# Nanobody design against glycine/betaine/sarcosine/D-proline family reductase selenoprotein B

Target, from Bacillota (possibly a single domain): MRVLLFFDQTQAGAGGKERPNVELAVEKGGIGSYHMFEKYIKQEGGLVLATMYCGNGYFFDHEEEVKRKVAGLATKLKADIVLCGPCFDYPDYSRMSAILAQYIEENTDTKAVAMFSKENEEVIKQYKYSVRIIKMPRKGGTGLNESLENMSKVLKAVVEDQPKSSYESFIY

Starting nanobody, numbered sequentially like the target: QVQLQESGGGLVQAGGSLRLSCAASGSLSSDDWVTWYRQAPGKQREWVATMIGINIPMYASSVEGRFTLSRDNAKNTVYLQMNSLKPEDTAVYYCNLKQDGDEYWGQGTQVTVSS

Predicted complex (target, then binder):
């Protein structure tokens, strides 16, 4: 399966929360936090084509540009799925991830999912009925590696159009 | 090892045009990514544009509509056509190649846009 990653500036390694205005950029393959879950993606037969990223502040100031460019690249690269996340306790990042995943699902043939931790309760409540949101533990909790493995199984299941029952325990 | 040579920089008045070239010493493939970055004095390097493989260009918002990428496979060269240049486009422009898990950089070419 052909995977496109979308990160904020923190997961891309482009800055911390103090740098919210990092402009939208693209890198070949996986970068930043991808190295933490690379093995799980590969175990499910995934190839990360590219990583797109921007600052969370940049996204909300240029939302239509970011949506258009991410969806456009997913289409041009013939990506099977876009992963928006993983995101810990960071409401701006989780909201960006949900908005992008929803837009891509609604406006392209490319699948999209979000992944963020349970602390993002408001975003989960708002988006869980329109976006597949993959579970992950709270920041500082246990089971992160298991959640990343489950994420990779969800990606494959969604790309293959498996019944929701096959992965519903891994999403909110 | 691939070497990259940038050329085509120079001094130009605002509103003018330049074409930068990034010539590779070896063959470019359809899986190669060629990226232009720029760095002004005292500023961080910023992404300008990327040619993904043969024919998928991506641009930073600050240059979109003014800059155009193209690739000449016979010459193993990627071009950046820069139109409607502004003083804020003044920087050293660097070419980057990502090929087969390796990354290569050129030495840069200076672009100076006078008002």
């Amino acid at each position: 399966m052909r995977v496109l990653l979308f990160f904020d500036q923190t997961q891309a390694g482009a800055g911390g929360k103090e740098r919210p205005n990092v402009e939208l950029a693209v890198e070949k393959g996986g970068i930043g936090s991808y190295h933490m879950f690379e093995k799980y993606i590969k175990q499910e037969g995934g190839l990360v084509l590219a990583t797109m990223y921007c600052g969370n502040g940049y996204f909300f100031d240029h939302e239509e540009e970011v949506k258009r460019k991410v969806a456009g690249l997913a289409t041009k690269l013939k990506a099977d799925i876009v992963l928006c996340g993983p995101c810990f306790d960071y409401p701006d990042y989780s909201r960006m991830s949900a908005i992008l995943a929803q837009y891509i699902e609604e406006n392209t043939d490319t699948k999209a999912v979000a992944m963020f931790s349970k602390e993002n309760e408001e975003v989960i409540k708002q988006y869980k009925y329109s976006v597949r949101i993959i579970k992950m533990p709270r920041k500082g909790g246990t089971g992160l590696n298991e959640s990343l493995e489950n994420m990779s199984k969800v990606l494959k299941a969604v790309v293959e159009d498996q019944p929701k029952s096959s992965y519903e325990s891994f999403i909110y | 090892q691939v070497q990259l040579q940038e050329s085509g920089g120079g001094l130009v008045q605002a509103g003018g045009s330049l074409r930068l070239s990034c010539a590779a010493s070896g063959s470019l493939s359809s899986d190669d990514w060629v990226t232009w970055y720029r760095q002004a004095p005292g500023k961080q390097r910023e992404w300008v544009a990327t040619m993904i493989g043969i024919n998928i260009p991506m641009y930073a918002s600050s240059v979109e509509g003014r800059f155009t990428l193209s690739r000449d496979n016979a010459k193993n060269t990627v071009y950046l056509q820069m139109n409607s240049l502004k003083p804020e486009d003044t920087a050293v422009y660097y070419c980057n190649l990502k090929q087969d898990g390796d990354e290569y950089w050129g030495q840069g070419t200076q672009v100076t846009v006078s008002s």

All structures and mutation effects described here were computed rather than measured by experiment.

## Candidate 1: M58F

Binder M58, in CDR2, lay against target V26 and L73. With phenylalanine there, the nanobody was predicted to bind more readily, and this candidate became the incumbent.

The ring kept both contacts and also reached target M52 and K69, probably covering this largely nonpolar patch better than flexible methionine. Elsewhere, binder I52 met target L73 and binder S61 gained a hydrogen bond to target E65, while binder Y59 lost its backbone hydrogen bond to target K69.

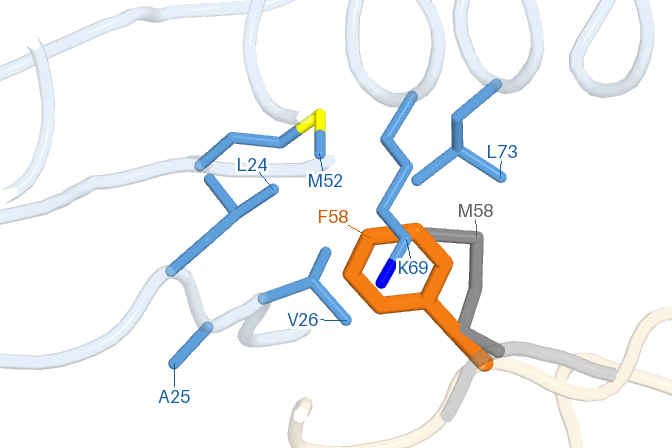
M58F, with the old side chain gray, the new one orange, and target residues including V26, M52, K69 and L73 blue. Throughout, dashed lines are the polar contacts of just the one model drawn; the text follows the consensus of the predictions, so the two can differ.

## Candidate 2: W33L

Binder W33, in CDR1, spread across target V26, E27, K28 and A50. The model indicated that leucine greatly weakened the interface, so tryptophan stayed.

No reliable binding pose emerged. Leucine is hydrophobic too, but probably cannot span these strand residues as a broad indole ring does.

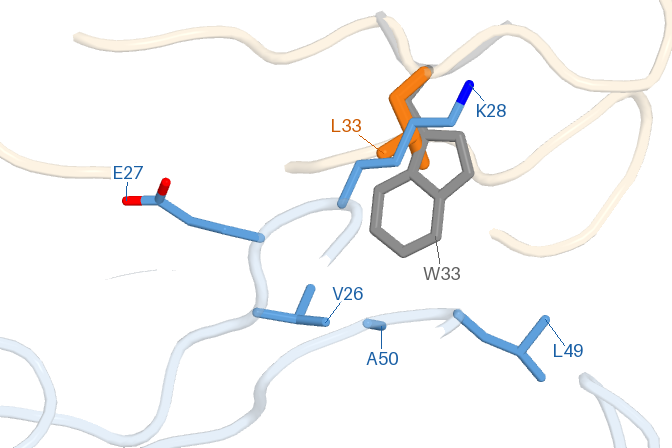
W33L overlaid on the incumbent's pose, beside target V26, E27, K28 and A50.

## Candidate 3: T50I

Binder T50, in CDR2, only grazed target V26. In a word, the prediction for T50I was better, and the mutation joined M58F in the incumbent.

Isoleucine settled against target V26. It keeps threonine's branched shape but is longer and lacks the hydroxyl, which likely suits a valine neighbor.

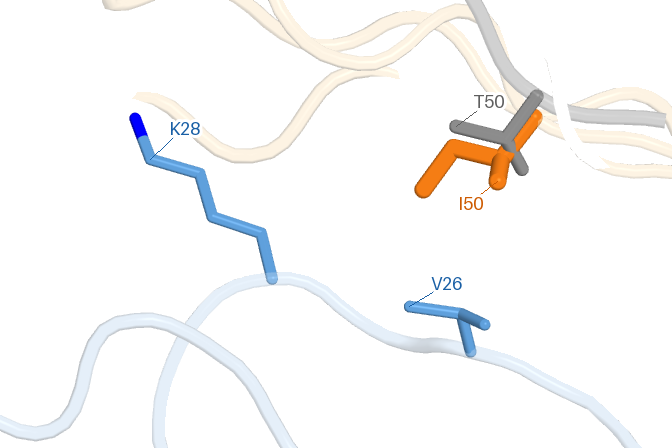
T50I beside target V26 and K28.

## Candidate 4: F58M

This mutation restored methionine where binder F58 contacted target L24, V26, M52, K69 and L73. In this variant, the predicted interaction was greatly weakened, and F58 was retained.

Methionine reached the same residues except target L73. Since it had touched L73 in the starting design, that loss may be only part of the explanation, with the ring's rigidity and flat face also contributing.

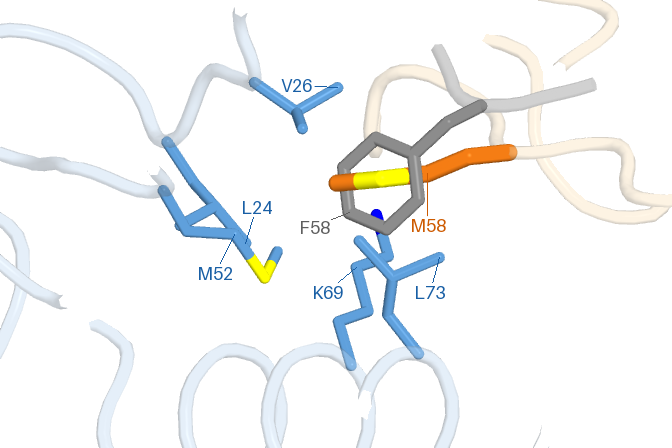
F58M among target L24, V26, M52, K69 and L73.

## Candidate 5: D31Y, I56K and F58Y

Binder D31, in CDR1, made a backbone hydrogen bond to target K28. In CDR2, I56 rested against target K76, and F58 occupied the patch around target V26 and L73. The triple mutant was predicted to be a far weaker binder than the incumbent and was dropped.

Its pose was uncertain. Lysine near target K76 could cause charge repulsion, and tyrosine at 58 could bury a hydroxyl, but this candidate isolated none of the mutations.

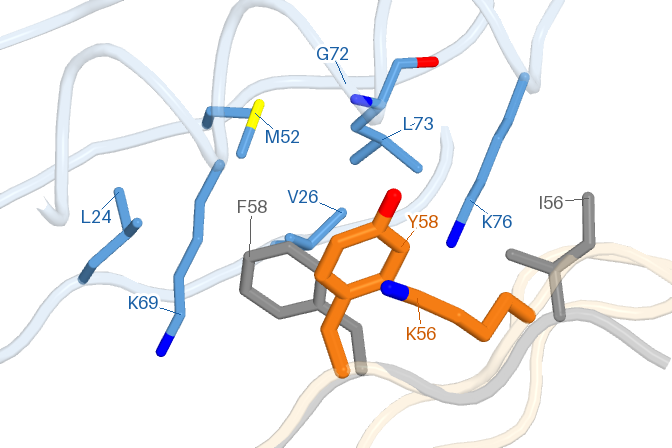
F58Y and I56K overlaid on the incumbent's pose, near target V26, M52, L73 and K76.

## Candidate 6: W33R, F58Y and Y59E

Binder W33 leaned on target K28 and A50, binder F58 filled its nonpolar patch, and neighboring Y59 brushed target K69. With all three replaced, the nanobody was expected to bind far less readily, so the incumbent stood.

The binder could not be placed reliably. Arginine near target K28 might be repelled, and any attraction between the new glutamate and target K69 did not rescue the combination. Individual effects remained unresolved.

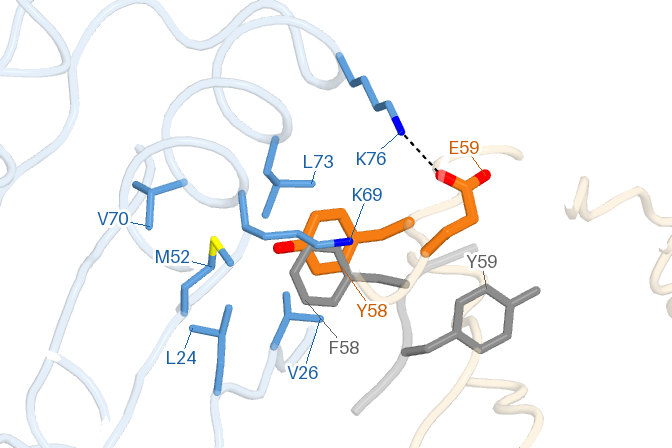
F58Y and Y59E near target V26, M52, K69 and L73.

## Candidate 7: F58Y

Alone, this mutation added just a hydroxyl to the binder ring that touched target L24, V26, M52, K69 and L73. The model pointed to a much weaker interface, and phenylalanine stayed.

There was no dependable pose to inspect. The hydroxyl may crowd the site or lose its water without finding a hydrogen-bond partner. F58Y could therefore have accounted for the previous two results, although that does not clear the accompanying mutations.

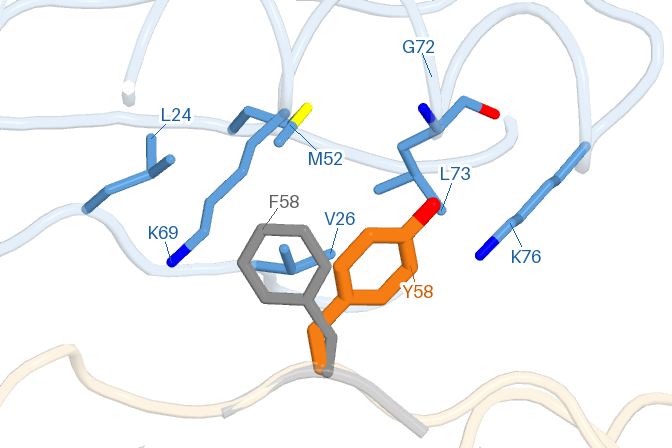
F58Y overlaid on the incumbent's pose, among target L24, V26, M52, K69 and L73.

## Candidate 8: I52Y

Binder I52, in CDR2, sat against L73 on a target helix. The computed verdict on I52Y was far worse, and it was discarded.

The prediction settled on no trustworthy arrangement. A long, polar-tipped ring probably fits poorly where a compact aliphatic side chain met leucine.

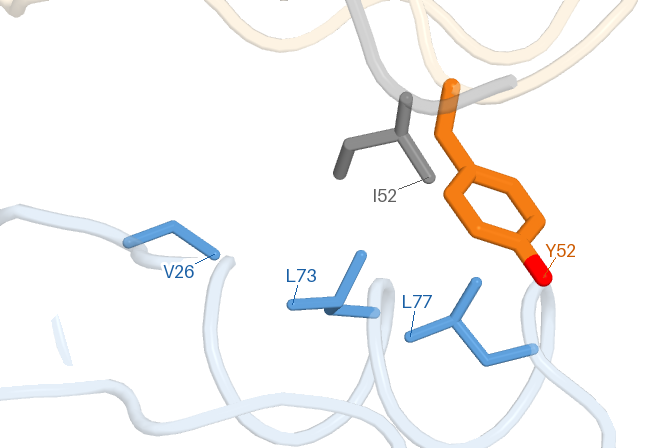
I52Y beside target V26, L73 and L77.

## Candidate 9: I50F

Binder I50 contacted target V26. In the I50F variant, the modelled interaction was severely weakened, so isoleucine remained.

No convincing complex was obtained. Taken with the threonine result, this suggested a size window: isoleucine reaches the valine, whereas phenylalanine may be too bulky to let the surfaces close.

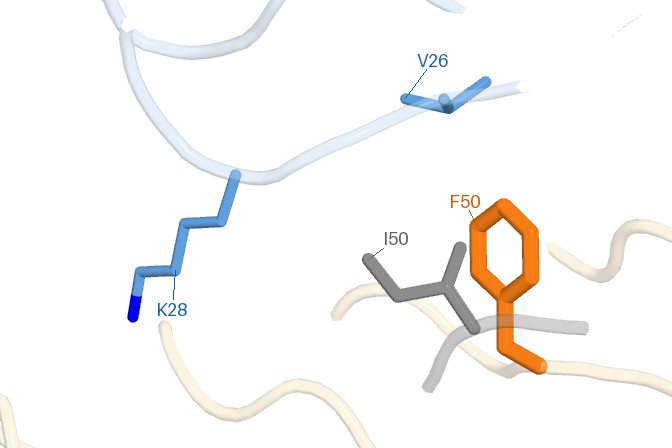
I50F beside target V26 and K28.

## Candidate 10: S30D, Q99R and E103S

Binder S30 in CDR1, and Q99 and E103 in CDR3, had no consistent contact with the target. The nanobody carrying all three mutations was predicted to be a stronger binder than the incumbent and replaced it.

Binder R99 only skimmed target K28, and the other two positions still made no lasting contact. The contacts did not explain the gain. Loop shape or overall electrostatics might have changed, but no single mutation could be credited.

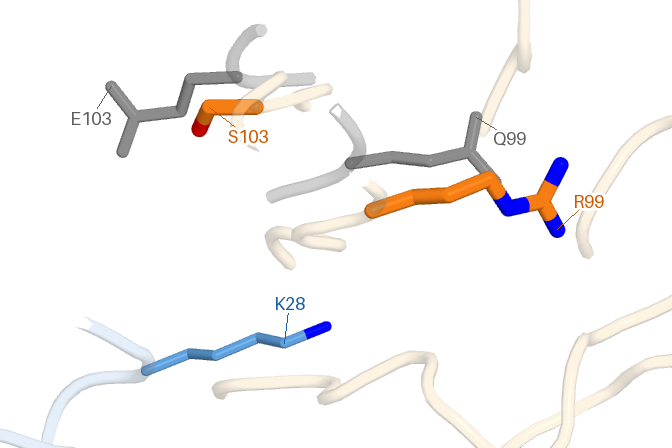
Q99R and E103S shown with target K28.

## Candidate 11: F58W, K98R and D100A

Binder F58 sat in the patch around target V26. In CDR3, K98 formed a salt bridge with target E27 and lay against target K28, which binder D100 touched lightly. With these mutations, the nanobody was predicted to bind far less readily, and none was kept.

Binder W58 retained the ring's contacts and added target A25. Binder R98 preserved lysine's interactions and hydrogen-bonded to the target K28 backbone, while binder A100 stayed peripheral. Binder Y59 regained its backbone bond to target K69, but framework W47 lost its packing against target V26. Larger side chains may have disturbed the fit despite the added contacts, though the cause was not isolated.

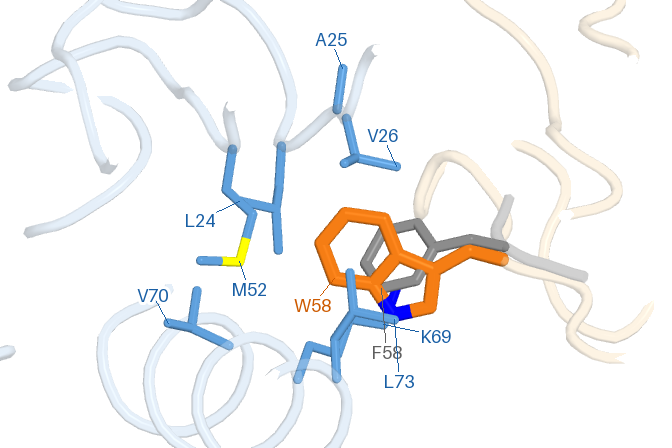
F58W among target L24, A25, V26, M52, K69 and L73.

## Candidate 12: D31H, I56S and D100V

Binder D31 made a backbone hydrogen bond to target K28, binder D100 grazed the same lysine, and binder I56 lay along target K76. According to the model, the combination greatly weakened the interface, and the incumbent was unchanged.

The binding geometry was unresolved. Serine would offer little nonpolar surface to target K76, and removing both aspartates could reduce attraction to target K28. Either or both might have mattered.

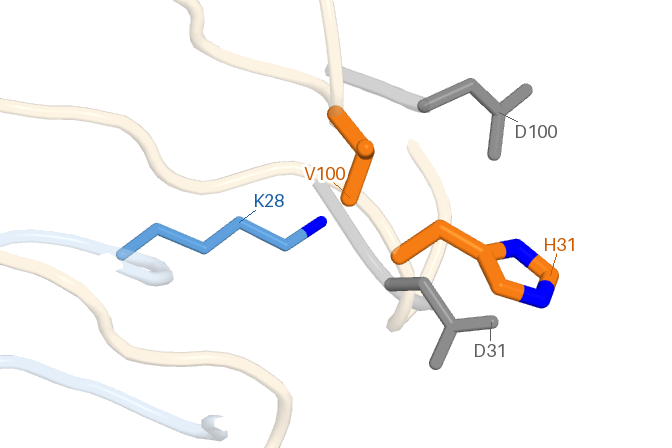
D31H and D100V overlaid on the incumbent's pose, near target K28.

## Candidate 13: I50T

This mutation returned threonine to the position where binder I50 pressed against target V26. The prediction, in a word, was worse, and I50 was kept.

Threonine again scarcely reached the valine. Binder W33 picked up target V26 and binder W47 picked up target L24, but W47 lost its hydrogen bond to the target V26 backbone. These adjustments apparently could not replace isoleucine's direct packing.

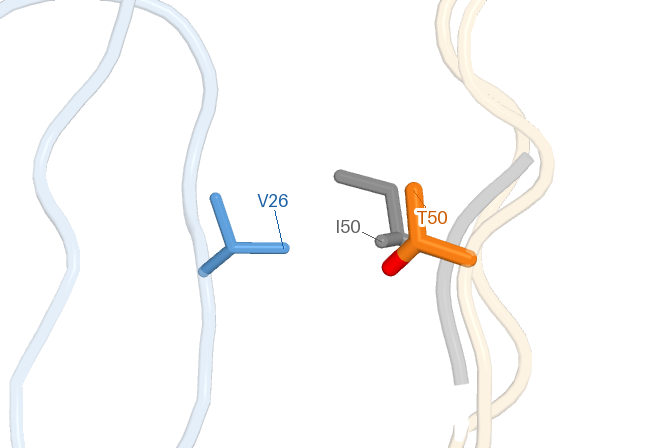
I50T beside target V26.

## Candidate 14: F58H

Binder F58 bridged target L24, V26 and M52 and the target's helical K69 and L73. In the histidine variant, the predicted interaction was weakened, and the candidate was set aside.

Histidine held on to only target V26 and L73. Its flat ring may preserve part of phenylalanine's fit while being too small and polar to cover the whole patch.

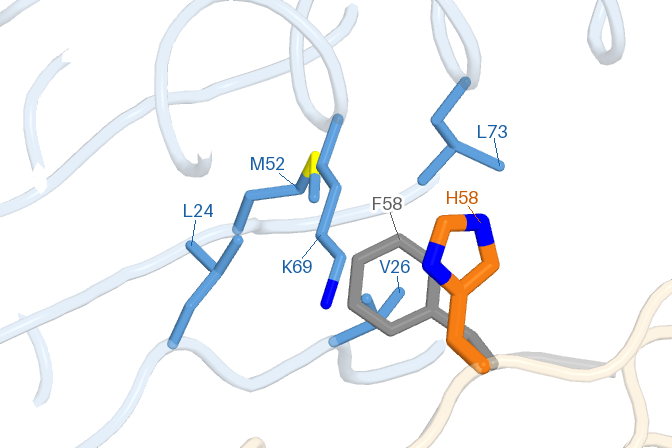
F58H among target L24, V26, M52, K69 and L73.

## Candidate 15: W33Q

In the incumbent, binder W33 covered target E27, K28, A50 and L77. With glutamine there, the nanobody was predicted to be a far weaker binder, so tryptophan was retained.

The model found no credible placement. With both nonpolar leucine and polar glutamine faring badly, the indole's size and shape seemed the likely requirement.

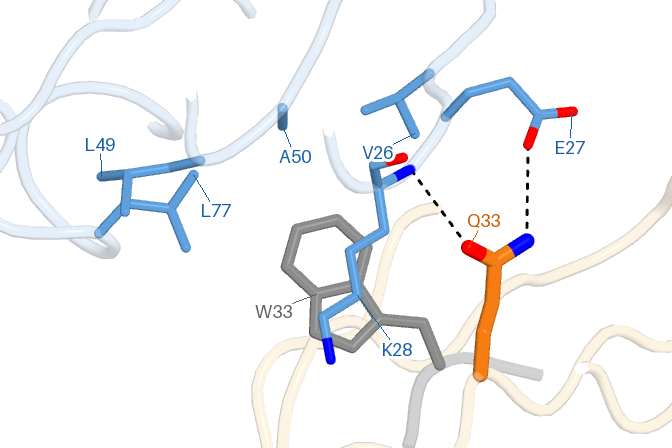
W33Q beside target E27, K28, A50 and L77.

## The best design: S30D, T50I, M58F, Q99R and E103S

Candidate 10 was the overall best. It ranked far above the starting nanobody, and its interface was predicted with confidence.

Final sequence: QVQLQESGGGLVQAGGSLRLSCAASGSLSDDDWVTWYRQAPGKQREWVAIMIGINIPFYASSVEGRFTLSRDNAKNTVYLQMNSLKPEDTAVYYCNLKRDGDSYWGQGTQVTVSS

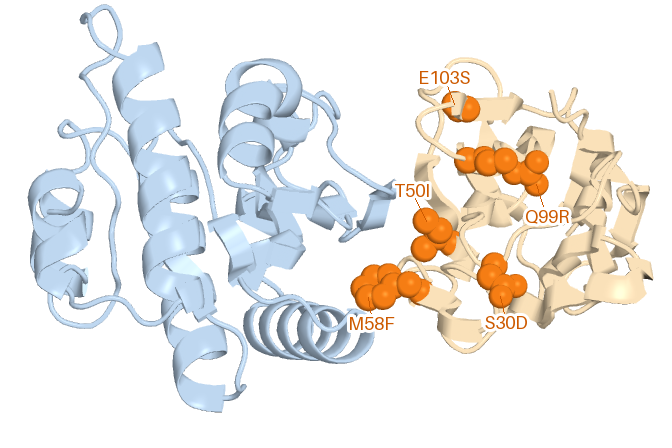
The whole final complex, with the target pale blue, the binder pale orange and the side chains that differ from the start as orange spheres.

## What the predictions favor

The predictions favor closely fitted hydrophobic packing around target V26 and L73. On the binder, that means phenylalanine at 58, isoleucine at 50, a broad tryptophan at 33, and isoleucine rather than tyrosine at 52. Binder I56 against target K76 may also help, but it was changed only in combinations.

Polar contacts surrounded this core in the best model. Binder K98 and Y37 engaged target E27, binder D31 bonded to target K28, and binder W47 to the target V26 backbone. In the framework, Q44 met target R19, S61 and S62 met target E23, and E64 paired with target K69. None was tested alone, so preserving them is a cautious default.

The predictions disfavor shrinking binder W33, placing bulky rings at 50 or 52, returning 50 to threonine, and replacing F58 with methionine or a polar ring. They favor matching each side chain's size and polarity to its site over simply adding contacts.